The target was a bacterial protein containing a MazG-like NTP pyrophosphohydrolase domain. Its binding site was a largely helical surface, where a hydrophobic patch lay beside a cluster of charged, mostly acidic side chains.

Target sequence: MSVITLPERACMADYQRYIHELEAMHGWLEVDLVHNGFLMTEEVGELFKAIRNYEKLFRECKGDDGQPAEQTPDEDTLREQARSEAADEIADVLNYLLAIANRLDIDVERAFRRKNSNNQRRRWA

Starting design, an 88-residue minibinder: HRERRLRRLRRRLVRVRDRAVDLVKAGVSDGDAFQLLALTARAASILRDAEKASDEDFEEIEEEVIDALEELEDAADRAEAALEARNQ

This is the structural model for those sequences.
Amino acid sequence: MSVITLPERACMADYQRYIHELEAMHGWLEVDLVHNGFLMTEEVGELFKAIRNYEKLFRECKGDDGQPAEQTPDEDTLREQARSEAADEIADVLNYLLAIANRLDIDVERAFRRKNSNNQRRRWA
Amino acid sequence: HRERRLRRLRRRLVRVRDRAVDLVKAGVSDGDAFQLLALTARAASILRDAEKASDEDFEEIEEEVIDALEELEDAADRAEAALEARNQ
């Protein structure tokens, strides 16, 4: 039984390899590019829902004067749960991005570096 | 009981998502592709809510899942018809 691991100081290529191996283990390598796009979009939707839940919990804690309402241990726990859910969905979206990149033979680190070098010269509104 | 109903709804979602994937690969319009993508994500999100729902809330959310799946299936029907009309 093989175990998929990452080095302690992993680079983007290590994450791309990890995802390839994970997909091979589960027989997912035959899931085509368009199908992976649909699945990723579903997880993006879940991330957005987690963000909305986190914002709703924070907003509902405010008092009339804009000060946070009195919080109980249950409110802190609920806020941490929403953050944990968002972290899980971020991981899911990242996994699909890497799976898509692998199918397109995209070196994510190179793409990131090239794009962000250009972004440093860009003027945003 | 509710687990069996949820498994049936999950299977229905998988089938219509597979169909939507095939339609996008077949070249439906960008508008239809975006609609199929969004409605699939919406149906999946509501189904996840149904899986987490209290027994008190389950039947109302189940109805919402069914409605979302029907809307997605209708969008797939429209996208397919538009594609066929274009290719005649």

The binder's first two helices covered the target's Phe38 and reached its charged residues from Asp32 to Lys49. Every mutation was made in the binder, and each variant was built on and compared with the best design so far. All structures and binding effects were computed, not measured, and may be mistaken.

## Variant 1

This variant had lysine in place of Arg17, threonine in place of Leu36 and methionine in place of Asp49. Arg17 had lain against the target's Phe38 and Leu39 and paired with Glu42. Leu36 had grazed target Phe38, and Asp49 had paired with target Lys49.

The combination was predicted to weaken binding greatly. No reliable complex emerged, perhaps because both salt bridges were disturbed at once.

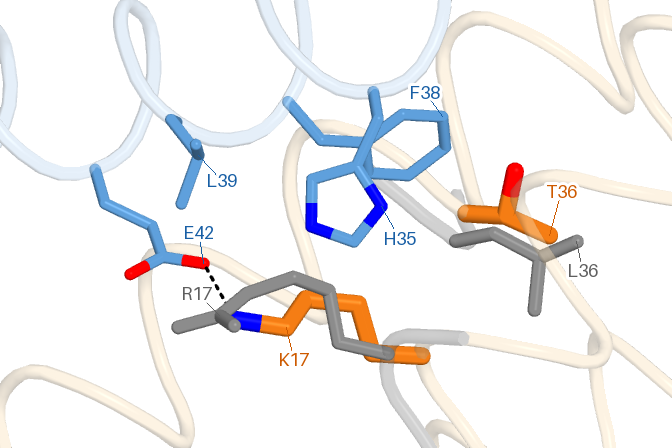
Lysine at 17 and threonine at 36 near target Phe38 and Glu42, with old side chains gray, new ones orange and target residues blue. Throughout, dashed lines are the polar contacts of just the one model drawn; the discussion ignores those that don't recur across predictions.

## Variant 2

Phenylalanine went in place of Val21, which had touched the target's Val34, His35 and Phe38, and histidine in place of Ala41, which had touched its Thr41 and Glu42.

The pair was predicted to be strongly deleterious, and the binder's placement became uncertain. Either ring may have crowded a closely fitted position.

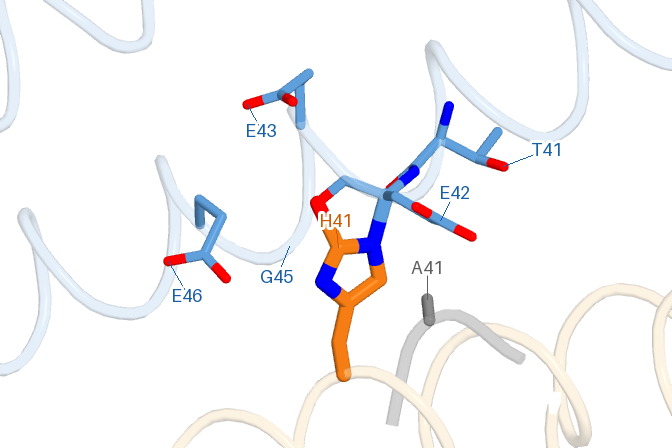
Histidine at 41 beside target Thr41 and Glu42.

## Variant 3

Here the binder carried tyrosine in place of Arg17, methionine in place of Lys25 and lysine in place of Ala41. Arg17 and Lys25 had formed salt bridges to the target's Glu42 and Asp32, respectively, while Ala41 had met its Thr41 and Glu42.

A much weaker binder was expected, with no dependable binding geometry. Removing the positive partners of those acids was a plausible cause.

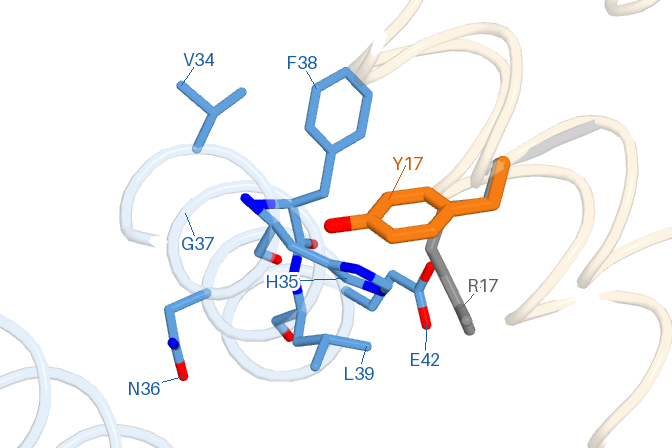
Tyrosine at 17, overlaid on the earlier pose, near target Phe38, Leu39 and Glu42.

## Variant 4

The mutations were glutamate in place of Asp18, which had brushed the target's His35, and valine in place of Ala41, which had rested on its Thr41 and Glu42.

Together they were predicted to strengthen binding, and both were carried forward. Glu18 remained peripheral and Val41 kept alanine's partners, although Ser45 lost a hydrogen bond to target Glu46. A compact branched side chain may have filled the space better, but valine was not tested alone.

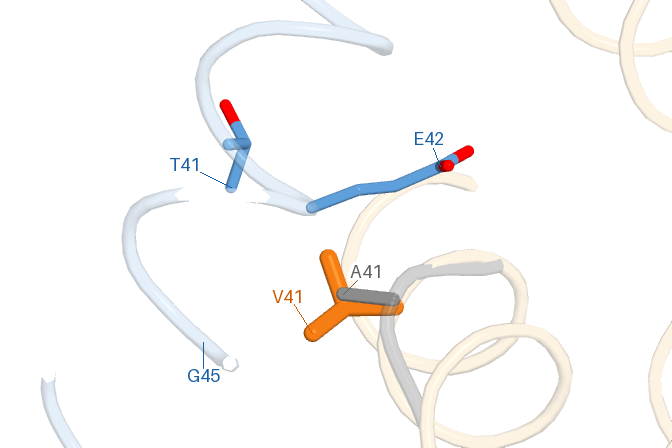
Valine at 41 with target Thr41, Glu42 and Gly45.

## Variant 5

Lysine in place of Arg17 was combined with arginine in place of Ser45. Arg17 had spanned the target's Phe38, Leu39 and Glu42, and Ser45 had hydrogen-bonded to its Lys49.

This was predicted to diminish binding sharply, and no credible complex was found. Lysine kept the charge but lacked arginine's flat guanidinium group, while Arg45 may have been repelled by target Lys49.

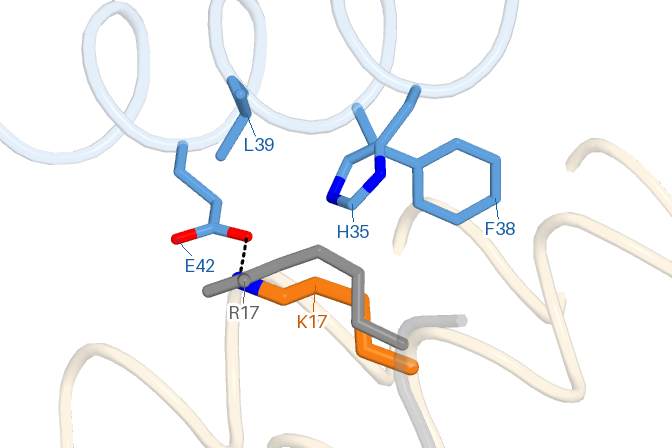
Lysine at 17 near target Phe38, Leu39 and Glu42.

## Variant 6

This variant had glutamine in place of Leu36, at the fringe of the target's Phe38, and valine in place of Ser45, the hydrogen-bonding partner of its Lys49.

It was expected to be a weaker binder. Gln36 stayed marginal, and Val45 settled against target Gly45 and Glu46. Thr40 gained contact with target Glu42 and Arg48 a salt bridge to target Glu89, but these apparently did not offset the lost bonds to Lys49.

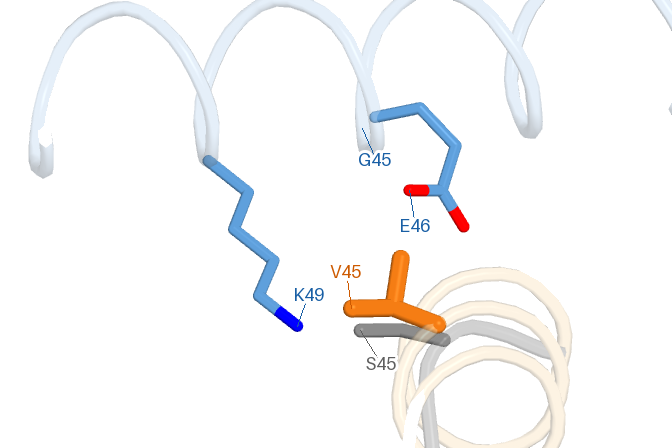
Valine at 45 with target Gly45, Glu46 and Lys49.

## Variant 7

Phenylalanine was put in place of Ala20, which had sat against the target's Phe38, and glutamate in place of Asp49, which had paired with its Lys49.

The predicted effect was severely deleterious, leaving the complex poorly defined. Since glutamate preserved the charge, crowding by Phe20 seemed the likelier cause.

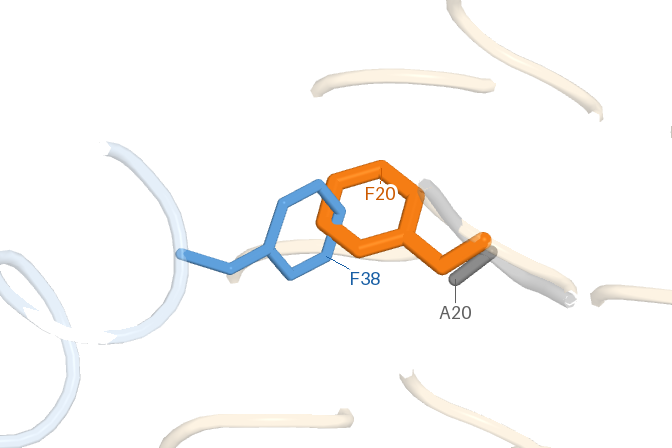
Phenylalanine at 20, overlaid on the earlier pose, beside target Phe38.

## Variant 8

The binder received tyrosine in place of Arg17 and histidine in place of both Val21 and Leu37. All three original residues had touched the target's Phe38, and Arg17 had also paired with its Glu42.

Binding was predicted to weaken greatly, and the binder found no convincing position. Polar rings probably fitted around Phe38 less well than the flexible or branched side chains they replaced.

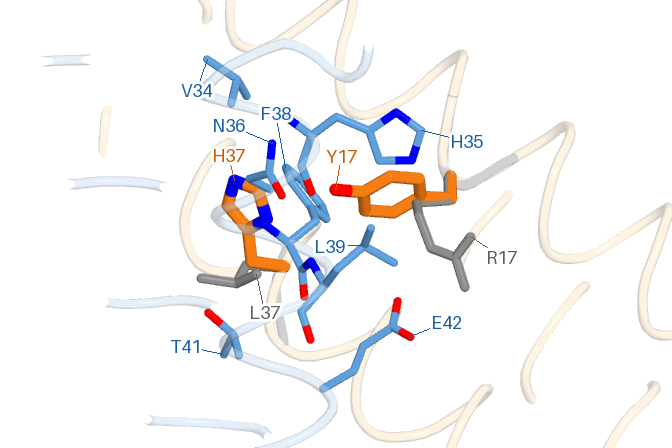
Tyrosine at 17 and histidine at 37, overlaid on the earlier pose, near target Phe38, Thr41 and Glu42.

## Variant 9

Asparagine in place of Val21 came with tyrosine in place of Leu36 and leucine in place of Ala44. Val21 had covered the target's Val34, His35 and Phe38. Leu36 had skimmed target Phe38, and Ala44 had abutted target Glu42.

The result was expected to be a far weaker binder, again without a trustworthy structure. An amide on the hydrophobic patch or extra bulk beside Glu42 could have been responsible.

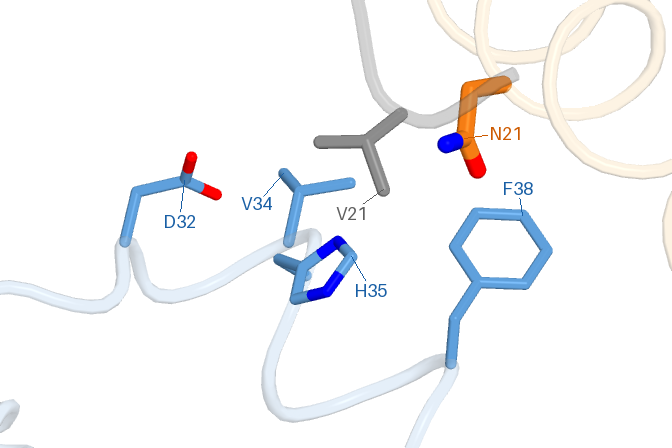
Asparagine at 21 near target Val34, His35 and Phe38.

## Variant 10

This variant had leucine in place of Phe34, asparagine in place of Thr40 and arginine in place of Glu64. Only Thr40 had made steady contact, with the target's Phe38.

The set was predicted to boost binding, and all three mutations were kept. Asn40 still touched Phe38 and added a hydrogen bond to target Glu42. Arg17 gained one to target His35, while Val41 lost contact with Glu42. The new hydrogen bonds may explain the gain, though Leu34 and Arg64, neither in steady contact, could have helped indirectly.

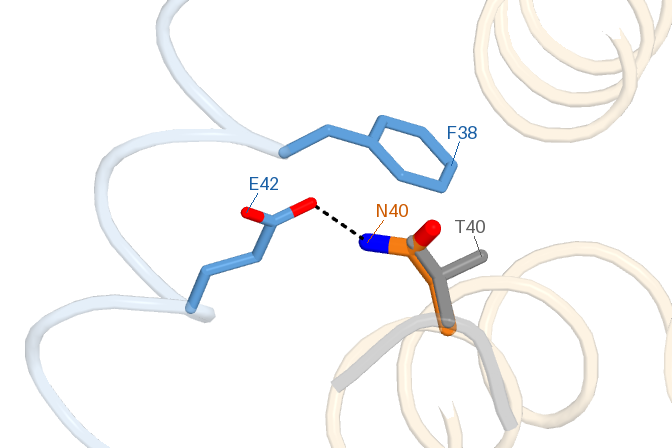
Asparagine at 40 with target Phe38 and Glu42.

## Variant 11

Asparagine went in place of Glu18, at the edge of the target's His35, and isoleucine in place of Leu37, which had lain on its Phe38 and Thr41.

The mutations were predicted to be neutral and were not retained. Contacts at both positions were unchanged, suggesting that a similar aliphatic side chain could serve at 37.

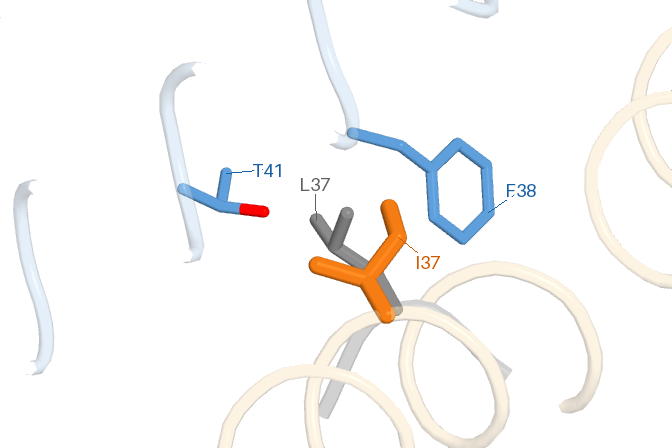
Isoleucine at 37 against target Phe38 and Thr41.

## Variant 12

The binder carried tyrosine in place of Leu37, alanine in place of Val41, glutamate in place of Ala44 and asparagine in place of Ser45. In that order, the old residues had touched the target's Phe38 and Thr41, Thr41 alone, Glu42, and Lys49.

The combination was predicted to be deleterious. Tyr37 traded target Thr41 for Gly37, and Asn45 bonded to target Glu46 and the Glu42 backbone instead of Lys49. Arg17 lost its bond to target His35. Glu44 also brought negative charge close to target Glu42, a likely source of repulsion.

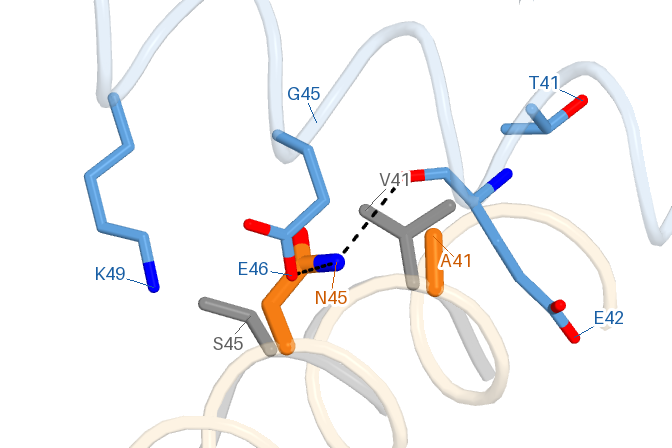
Asparagine at 45 and alanine at 41 with target Thr41, Glu42, Glu46 and Lys49.

## Variant 13

Histidine in place of Lys25 was joined by lysine in place of Asn40 and tyrosine in place of Arg48. Lys25 and Arg48 had paired with the target's Asp32 and Glu43, respectively, and Asn40 had bonded to its Glu42.

These mutations were predicted to diminish binding drastically. No reliable complex remained, possibly because polar anchors across the site were altered together.

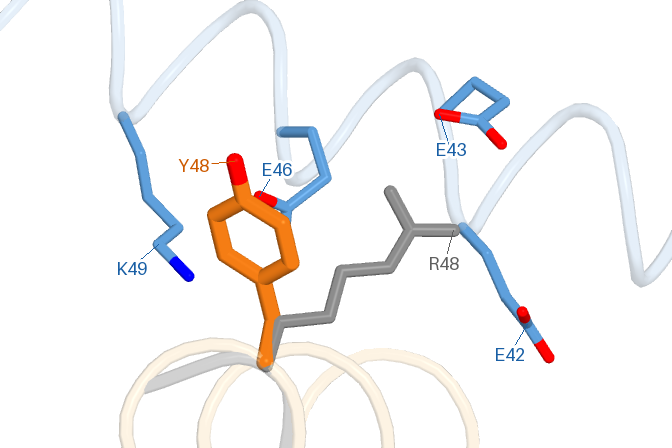
Tyrosine at 48, overlaid on the earlier pose, near target Glu43 and Glu46.

## Variant 14

This variant had histidine in place of Leu13, methionine in place of Ala33, glutamine in place of Glu63 and serine in place of Gln88. None of the old residues had touched the target consistently.

The group was predicted to be beneficial and was carried forward. His13 just reached target Glu42, and the others made no lasting contact, so the contacts offered little explanation.

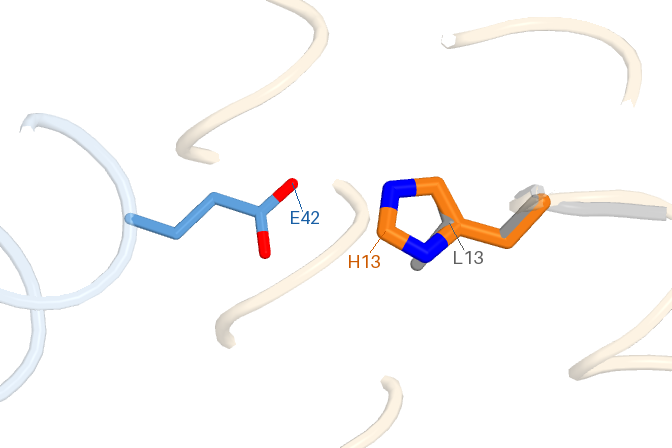
Histidine at 13 near target Glu42, with the old binder overlaid on the new pose.

## Variant 15

The mutations were glutamine in place of Arg17, arginine in place of both Lys25 and Ser45, and methionine in place of Leu37. Arg17 and Leu37 had flanked the target's Phe38. Arg17 had also paired with target Glu42, Lys25 with Asp32, and Ser45 had bonded to target Lys49.

A much weaker binder was expected. Gln17 hydrogen-bonded to target His35 and Glu42 but left Phe38 and Leu39, and Met37 lost target Thr41. Arg45 paired with target Glu46 but lay near the like-charged Lys49. The original salt bridges from binder positions 17, 25 and 49 all vanished, which probably outweighed the new contacts.

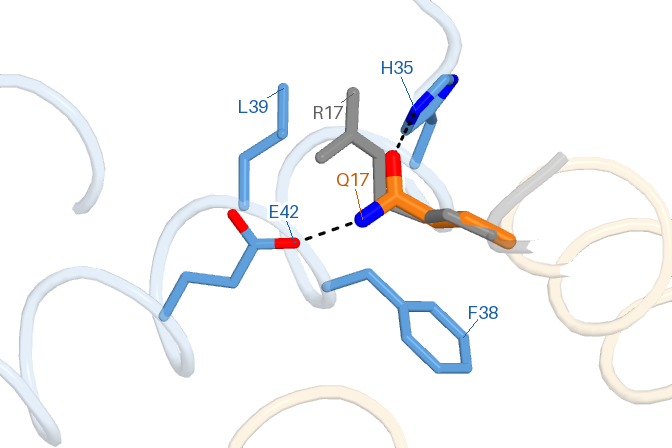
Glutamine at 17 with target His35, Phe38, Leu39 and Glu42.

## Variant 16

Here isoleucine went in place of Glu18, phenylalanine in place of Leu36, and aspartate in place of both Ser45 and Glu56. Glu18 and Leu36 had grazed the target's His35 and Phe38, respectively. Ser45 had bonded to target Lys49, and Glu56 had no steady partner.

Binding was predicted to weaken substantially. Ile18 and Phe36 made fuller contact, and Asp45 paired with target Lys49, but it also sat close to target Glu46. With opposite charges flanking it, position 45 may have been unsuited to either sign.

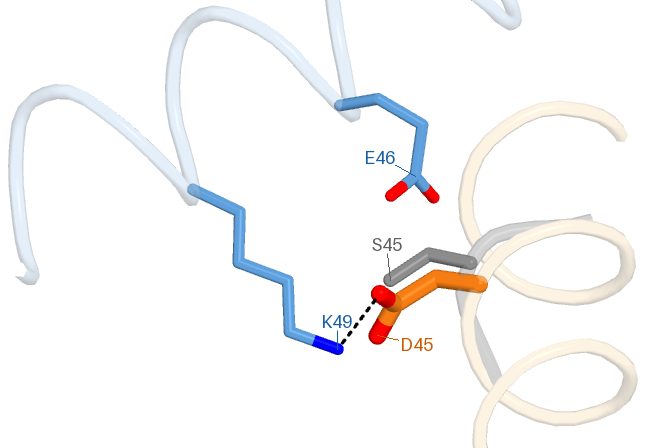
Aspartate at 45 with target Glu46 and Lys49.

## What the target favored

The best design was variant 14, which also carried the mutations of variants 4 and 10. It was predicted to bind far more strongly than the starting design, with a confidently modelled interface.

Final sequence: HRERRLRRLRRRHVRVRERAVDLVKAGVSDGDMLQLLALNVRAASILRDAEKASDEDFEEIEQRVIDALEELEDAADRAEAALEARNS

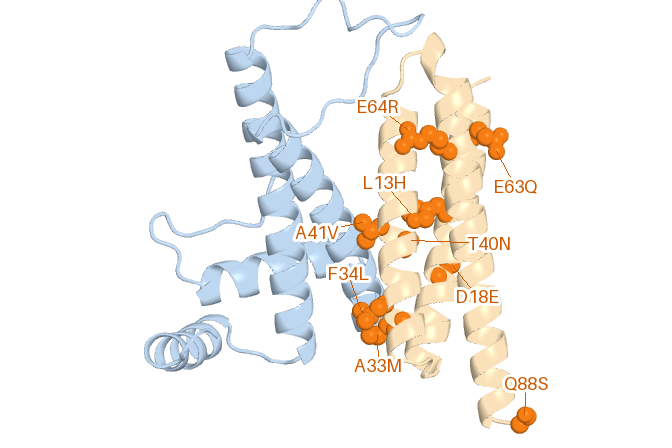
The final complex, with the target pale blue, the binder pale orange and side chains that differ from the start as orange spheres.

The predictions favored small or aliphatic side chains at binder positions 20, 21, 24 and 37 around the target's Phe38, with valine at 41 against its Thr41. Target Glu42 was served by the binder's Arg17, the amide of Asn40 and the small Ala44. Further out, the binder's Lys25, Arg48, Asp49 and Arg64 paired with the target's Asp32, Glu43, Lys49 and Glu60, respectively, although the last pairing had not been steady when Arg64 was introduced. A small, neutral hydroxyl at binder position 45 suited target Lys49.

Because mutations came in groups, these preferences remained inferences. The predictions argued against replacing Arg17 or Ser45, putting rings at binder positions 20, 21, 37 or 41, removing salt bridges, or placing an acid beside the target's Glu42 or Glu46.